Interviewer: The target is fatty acid metabolism regulator protein: MIINAKGPASFAEKYIVRSIWDNKFPPGSILPAERELSELIGVTRTTLREVLQRLARDGWLKIQHGKPTRVNNFWETSGLNILETIADLNPEGFPVLVDQLLSARTNVSAIYFRGALRYNPDTAVDVLAKIHQLEDTAESYAEFDYLLHHTLAFSSGNPLYVLILNGFKGLYSRVGRYYFTSSDARLLALNFYKELELLAQAKNYLDVPALMRTYGMNSGKMWLQLRDDMPASIAQDN

The starting minibinder is: DSFVTDEIKNKVYRYLRNGKYLEGLMYLISLYDEIYNDKRDSDRVEEYWDEFFDLVDIYEDHIRQ

A model of the two together, with the target as the first chain:
């Protein structure tokens, strides 16, 4: 096993998470005792305890006083907080993971875009007016797309949408910068932003879901054309 | 023939009544996915979307109180 880590705690964390992923410590099983595990990994017991607490907080492990530490089924117990870790663990599966996350984001955003135009249409008009000064670059489109989603999630009036979007933030920025290297992807998005602006100006929240479904389908097709060429470095936190 | 059945409505109402707003939202997102992936009659799909967003309106009106 090759692990690229910046210190003992990072190494131990990656070792344990990799071992869970590879079924060396399968979901539902009991983790080796702290002493045995610290010797296996080559870190101090103090370092290991800190790592185990972080992994339990993130949903990988269940720690109970006086009981062996249990390995969770992280698909049931973790949240969006582990997305970057999963991406690192499975670089071959990363494009498919991104497909699944974009689909989930599309569903949530249809709801909060509609809500934003229903409850705060002037805020939507204000943020969308920025498209008239949008530079035709990958970075500018990725920044605007995130700003748009964050603004509309917040102005929809339910903070749960913002919390969900924040869980995507790391991958959103990196994948978005890659996606928007395509000039076709930027044109598709610009046309969508212009159509959404017209709906916001008309206070027409009722037509938002159909627009979102069409854009989601077309942008998804665009992503399928781009995903296989995505550099593995996009999965890395950088 | 209706996508939003009494059972679906009652489940959303139970989430709202019990203050389980995240669970209610996750349930709505799952319903969205069901309609989006429905390959049946396209004429009725638009009625399903209308029913779904009426349900979303109920949820959001409650959250905003």
């Amino acid at each position: 096993m090759i692990i690229n880590a910046k210190g003992p705690a990072s190494f131990a964390e990656k070792y344990i998470v990799r071992s869970i992923w590879d079924n060396k410590f399968p979901p539902g099983s009991i983790l080796p005792a702290e002493r045995e595990l610290s010797e296996l990994i080559g870190v101090t017991r103090t370092t290991l305890r800190e790592v185990l607490q972080r992994l339990a907080r993130d949903g990988w492990l269940k720690i109970q006083h006086g009981k062996p530490t249990r390995v969770n089924n992280f698909w049931e117990t973790s949240g969006l907080n582990i997305l970057e870790t999963i991406a690192d663990l499975n670089p071959e599966g990363f494009p498919v993971l991104v497909d699944q996350l974009l689909s989930a984001r599309t569903n949530v955003s249809a709801i909060y875009f509609r809500g934003a135009l229903r409850y705060n249409p002037d805020t939507a008009v204000d943020v969308l007016a920025k498209i008239h000064q949008l530079e035709d670059t990958a970075e500018s489109y990725a920044e605007f797309d995130y700003l748009l989603h964050h603004t509309l999630a917040f102005s929809s009036g339910n903070p749960l949408y913002v919390l969900i979007l924040n869980g995507f933030k790391g991958l959103y920025s990196r994948v978005g910068r890659y996606y928007f290297t395509s000039s076709d992807a930027r044109l598709l998005a610009l046309n969508f932003y212009k159509e959404l602006e017209l709906l916001a100006q008309a206070k027409n929240y009722l037509d938002v879901p159909a627009l979102m479904r069409t854009y989601g389908m077309n942008s998804g097709k665009m992503w399928l054309q781009l995903r296989d060429d995505m550099p593995a470095s996009i999965a890395q936190d950088n | 023939d209706s996508f939003v059945t009494d059972e679906i409505k009652n489940k959303v109402y139970r989430y709202l009544r019990n203050g389980k707003y995240l669970e209610g939202l996750m349930y709505l997102i799952s319903l969205y996915d069901e309609i989006y992936n429905d390959k049946r009659d396209s004429d009725r799909v638009e009625e399903y979307w209308d029913e779904f967003f009426d349900l979303v309106d109920i949820y959001e009106d409650h959250i905003r109180q």

Designer: All structures and binding changes here are computed predictions, not experimental observations.

Interviewer: The first step mutates the binder with L22F, E46D and W49F. L22 rests against target L160, while E46 forms a salt bridge with target R213 and W49 leans on it. What happens?

Designer: The design ranks slightly higher and becomes the current lead. D46 and F49 keep those interactions, and F22 reaches target I164 as well as L160. Its ring may cover that hydrophobic patch better, though the three mutations share the credit.

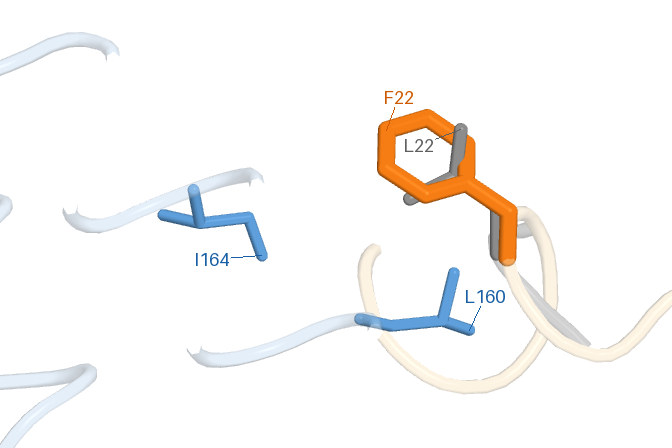
Binder L22F beside target L160 and I164, with the old side chain gray, the new one orange and target residues blue. These views use one predicted model apiece and draw its polar contacts as dashes; the text counts only contacts that most of the models share.

Interviewer: What about reversing the two mutations at target R213, with D46E and F49W, and adding F53Y? Binder F53 touches target I111, R114 and P209.

Designer: Predicted binding is about the same, so the lead stays. E46 and W49 still engage target R213, and Y53 keeps R114 and P209 but leaves I111. Similar side chains seem to do similar work here.

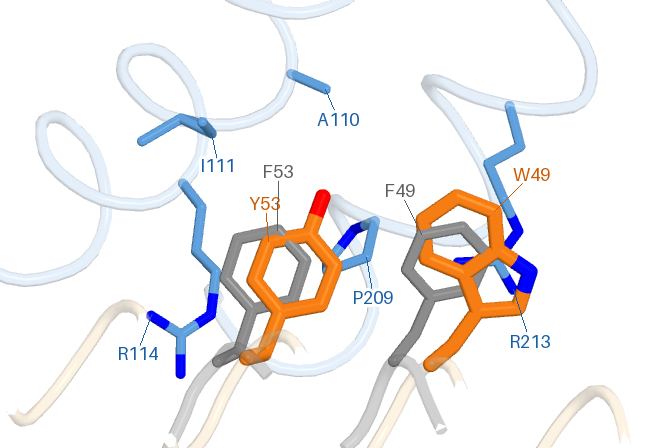
Binder F53Y and F49W with target I111, R114, P209 and R213.

Interviewer: Next are I29L, F53W, D57E and Y59I. Besides F53's contacts, I29 touches target V108, D57 pairs with target R114 and R118, and Y59 grazes target N158 and L160.

Designer: This is a far poorer predicted binder. L29, W53 and E57 keep their partners, and I59 has no stable contact. Elsewhere, binder L25 loses target L160 and Y161, and binder F49 loses target R213. Bulkier residues at 53 and 57 may shift the helices, but no single cause is isolated.

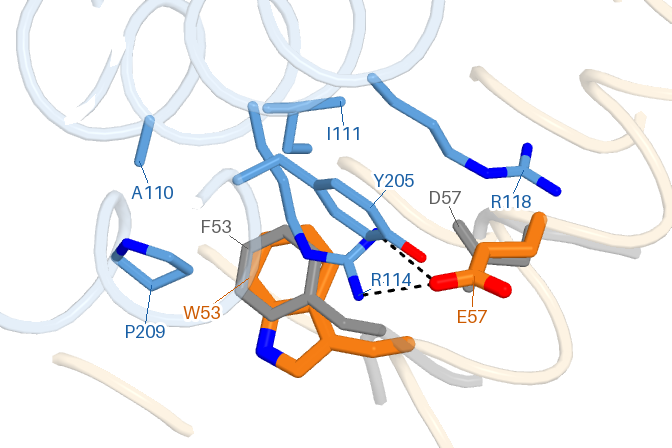
Binder F53W and D57E with target I111, R114, R118 and P209.

Interviewer: And just F49W and F53Y, changing the rings against target R213 and the I111 patch while keeping binder D46?

Designer: The ranking hardly moves, and neither mutation is kept. W49 still lies against target R213, although the salt bridge from binder D46 goes, and Y53 again leaves target I111. Set beside the second step, this suggests that aspartate and glutamate serve about equally at binder position 46.

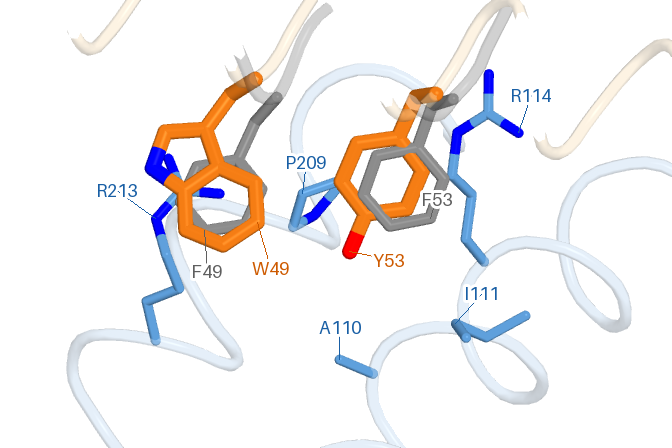
Binder F53Y and F49W near target A110, I111, R114, P209 and R213.

Interviewer: How about Y21M, D61W, I63A and R64K? Y21 skims target L160, D61 bonds to target R118 and Y119, I63 touches target N158, and R64 meets target Y119 and the S156 backbone.

Designer: It ranks about level with the current lead, which stays. W61 makes no lasting contact, M21 settles against target L160, and A63 and K64 preserve the old interactions. Binder D61's bonds may be dispensable, or the new packing may offset their loss.

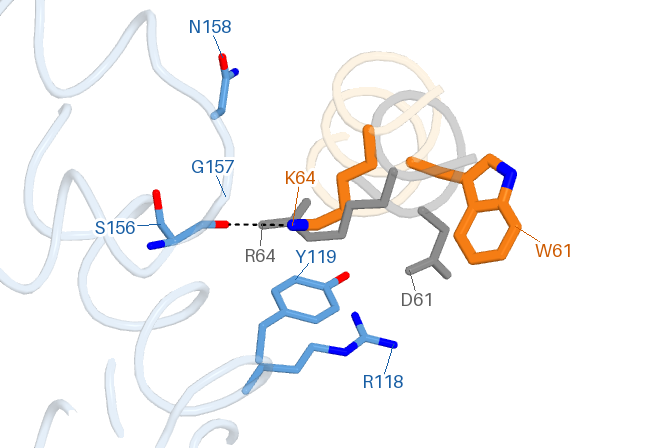
Binder R64K and D61W with target R118, Y119 and S156.

Interviewer: Take Y21F, L25V, Y32F and D33H, all in the binder's second helix. Y21 brushes target L160, L25 covers target L160, Y161 and I164, Y32 touches target N107 and A110, and D33 hydrogen-bonds to N107.

Designer: That design is predicted to bind much more weakly. F21, F32 and H33 retain the old contacts, but V25 no longer reaches target I164. The shorter side chain could leave a gap, although that alone may not explain so large a drop.

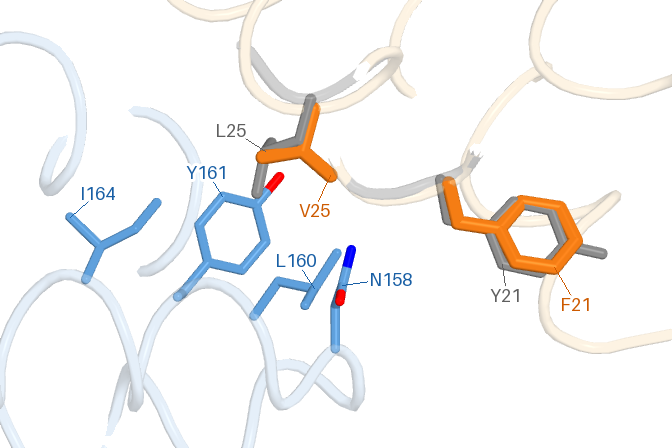
Binder L25V and Y21F with target L160, Y161 and I164.

Interviewer: What do D6E, Y15L, Y21D and I29L do? D6 and Y15 have no regular target partner, Y21 is at the edge of target L160, and I29 sits on target V108.

Designer: They leave the ranking essentially unchanged and are not carried forward. L29 touches target N107 as well as V108, while the others stay peripheral. Leucine seems acceptable at 29, so it probably did not cause the third step's drop by itself.

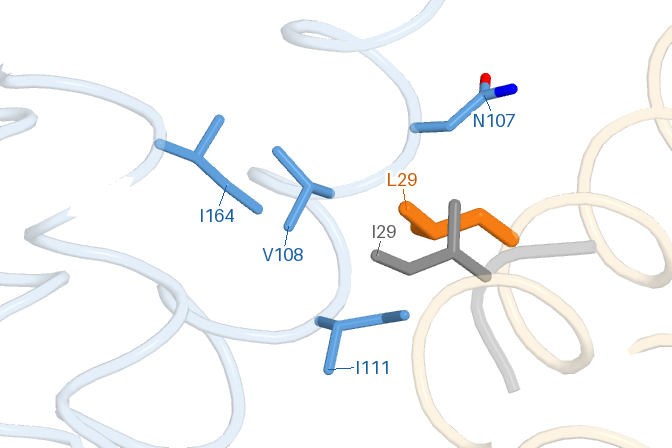
Binder I29L with target N107, V108, I111 and I164.

Interviewer: Then F49E and I63S, replacing side chains that lie against target R213 and N158, respectively?

Designer: The result is inferior by the score. E49 adds a salt bridge to target R213, but S63 loses its contact, and binder I29 and Y36 come away from target V108 and R213. The extra charge pair apparently does not repay the lost packing.

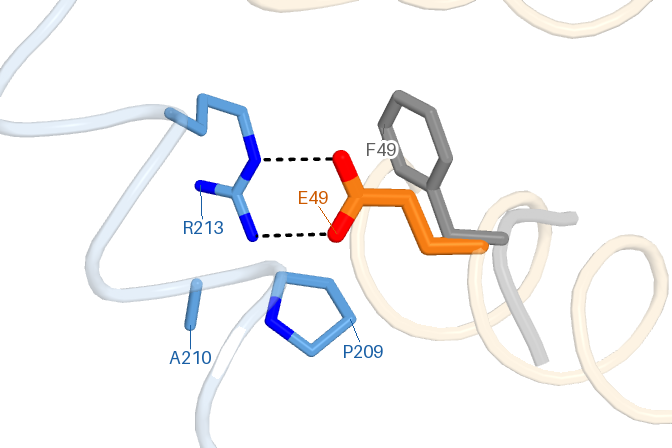
Binder F49E with target P209, A210 and R213.

Interviewer: Suppose Y36F accompanies F53Y. Y36 leans on target R213, and F53 on target I111, R114 and P209.

Designer: This design is predicted to bind more tightly and becomes the current lead. F36 spreads over target R213, G216 and M217. Y53 keeps target R114 and P209 and hydrogen-bonds to the A110 backbone. Removing one hydroxyl may let a ring settle, while the added one finds a partner. F53Y brought no gain alongside F49W, so its value may depend on its neighbours.

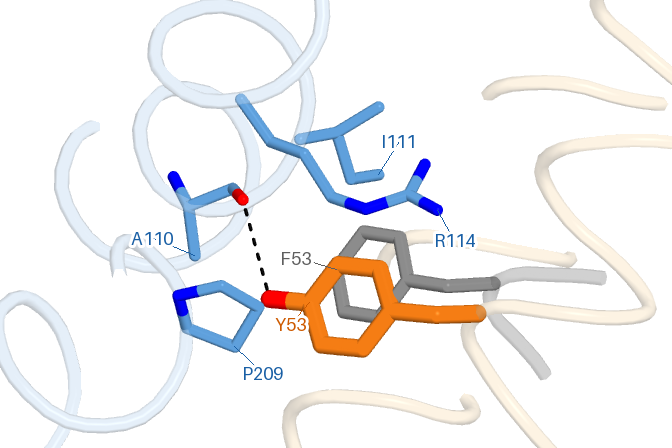
Binder F53Y with target A110, I111, R114 and P209.

Interviewer: Now Y21N, F22L, F36D and Y53F. Y21 grazes target L160, F22 covers L160 and I164, and F36 and Y53 hold the contacts you just described.

Designer: There is little difference by the score, and the lead stands. N21 stays marginal, L22 loses target I164, D36 only brushes target N107 and R213, and F53 trades the backbone bond for target I111. The contacts don't explain why these losses cost so little.

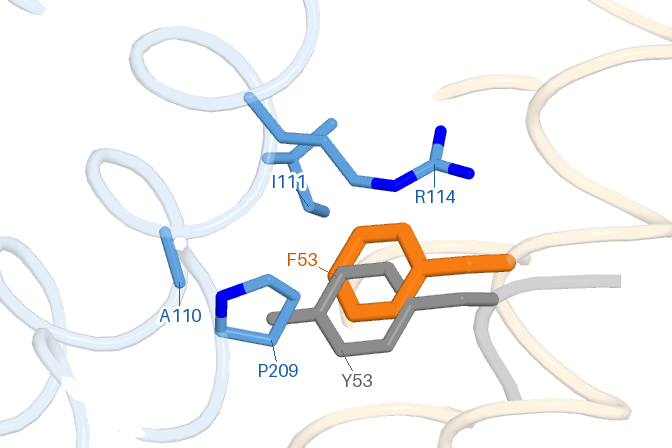
Binder Y53F with target A110, I111, R114 and P209.

Interviewer: What of I29Y, D33T, F36Y and R64L? I29 touches target V108, D33 bonds to target N107, F36 covers the patch around target G216, and R64 meets target Y119 and S156.

Designer: It ranks far lower. Y29 spreads across target A104, N107 and V108, and T33 keeps the hydrogen bond, but Y36 makes only glancing contact. L64 touches target Y119 and G157 without bonding to S156. A large ring at 29 might prop the helix away from the target, though the other mutations could contribute.

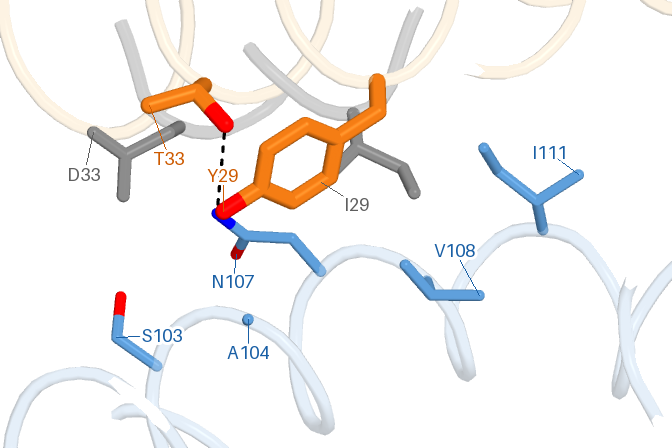
Binder I29Y and D33T with target A104, N107 and V108.

Interviewer: And I29V with F49W, at the contacts with target V108 and R213?

Designer: That gives a poorer predicted binder. Both residues keep their partners, but binder D46 loses its salt bridge and binder Y53 its backbone bond. Since F49W appeared in neutral steps earlier, valine may be too small at 29, or tryptophan may suit this lead less well.

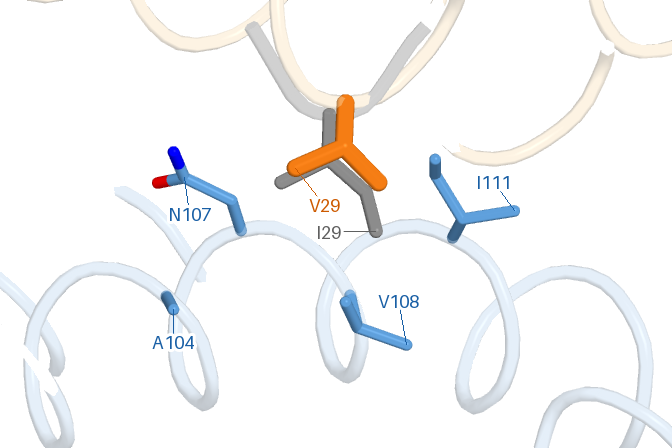
Binder I29V with target A104, N107, V108 and I111.

Interviewer: Consider Y32W, F36L, D46Y and Y59H. Y32 touches target N107 and A110, F36 and D46 both engage target R213, and Y59 skims target N158 and L160.

Designer: The design is far inferior by the score. Its placement on the target is too uncertain to assign new contacts. Crowding at binder position 32 or losing the charge at 46 could matter, but both are guesses.

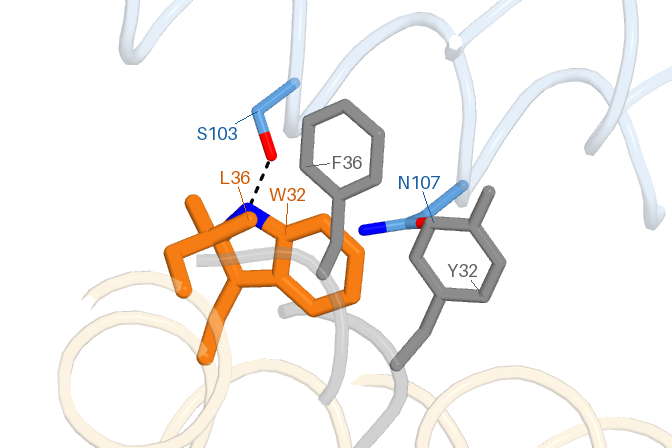
Binder Y32W and F36L near target S103 and N107, with the old binder overlaid on the new pose.

Interviewer: What about D1S, Y13K, Y21D and G24A? Y21 lightly touches target L160, and the others make no consistent target contact.

Designer: This is a better predicted binder and becomes the current lead. The mutated residues gain no contacts. However, binder Y59 now hydrogen-bonds to target N158, and binder E60 exchanges its bond to target Y161 for salt bridges with R114 and R118. Alanine favors helices more than glycine does, so A24 may steady the second helix, but its effect is not isolated.

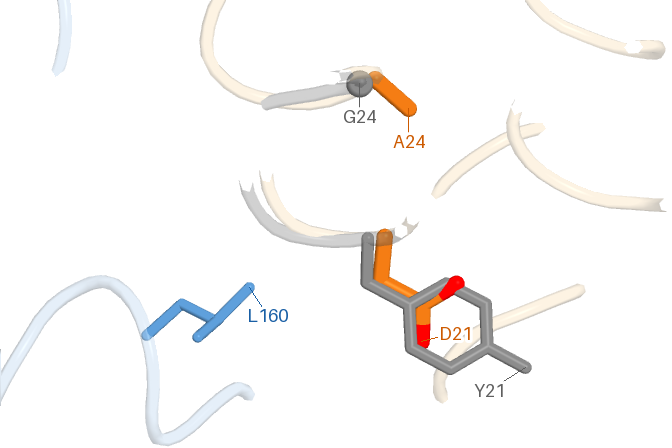
Binder Y21D and G24A with target L160.

Interviewer: Which design is best overall?

Designer: That one, which ranks far higher than the start and has a confidently predicted interface. It carries D1S, Y13K, Y21D, L22F, G24A, Y36F, E46D, W49F and F53Y: SSFVTDEIKNKVKRYLRNGKDFEALMYLISLYDEIFNDKRDSDRVDEYFDEFYDLVDIYEDHIRQ

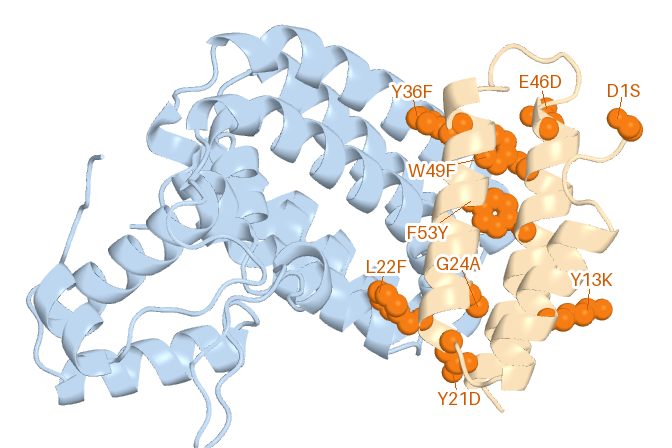
The final complex, with the target pale blue, the binder pale orange and side chains that differ from the start as orange spheres.

Interviewer: So what does this target want from a binder?

Designer: The predictions favor closely fitted hydrophobic side chains along the binder's second and third helices. Binder F22 and L25 cover target L160, Y161 and I164, isoleucine or leucine at 29 fits target V108, and binder F52 and V56 meet target I111. Binder Y32 and D33 engage target N107. The favored rings are phenylalanine at 36 and 49, around target R213, and tyrosine at 53, bonding to the target's A110 backbone, although one design ranks level without F22, F36 or Y53.

Around this core, the predictions favor acidic residues facing the target's arginines: binder position 46 for R213, and 57 and 60 for R114 and R118. They disfavor combinations that shrink binder position 25, put valine or tyrosine at 29, put tryptophan at 32 or 53, or swap the ring at 49 for a charge. Each of those mutations came with others, so these are cautions rather than rules.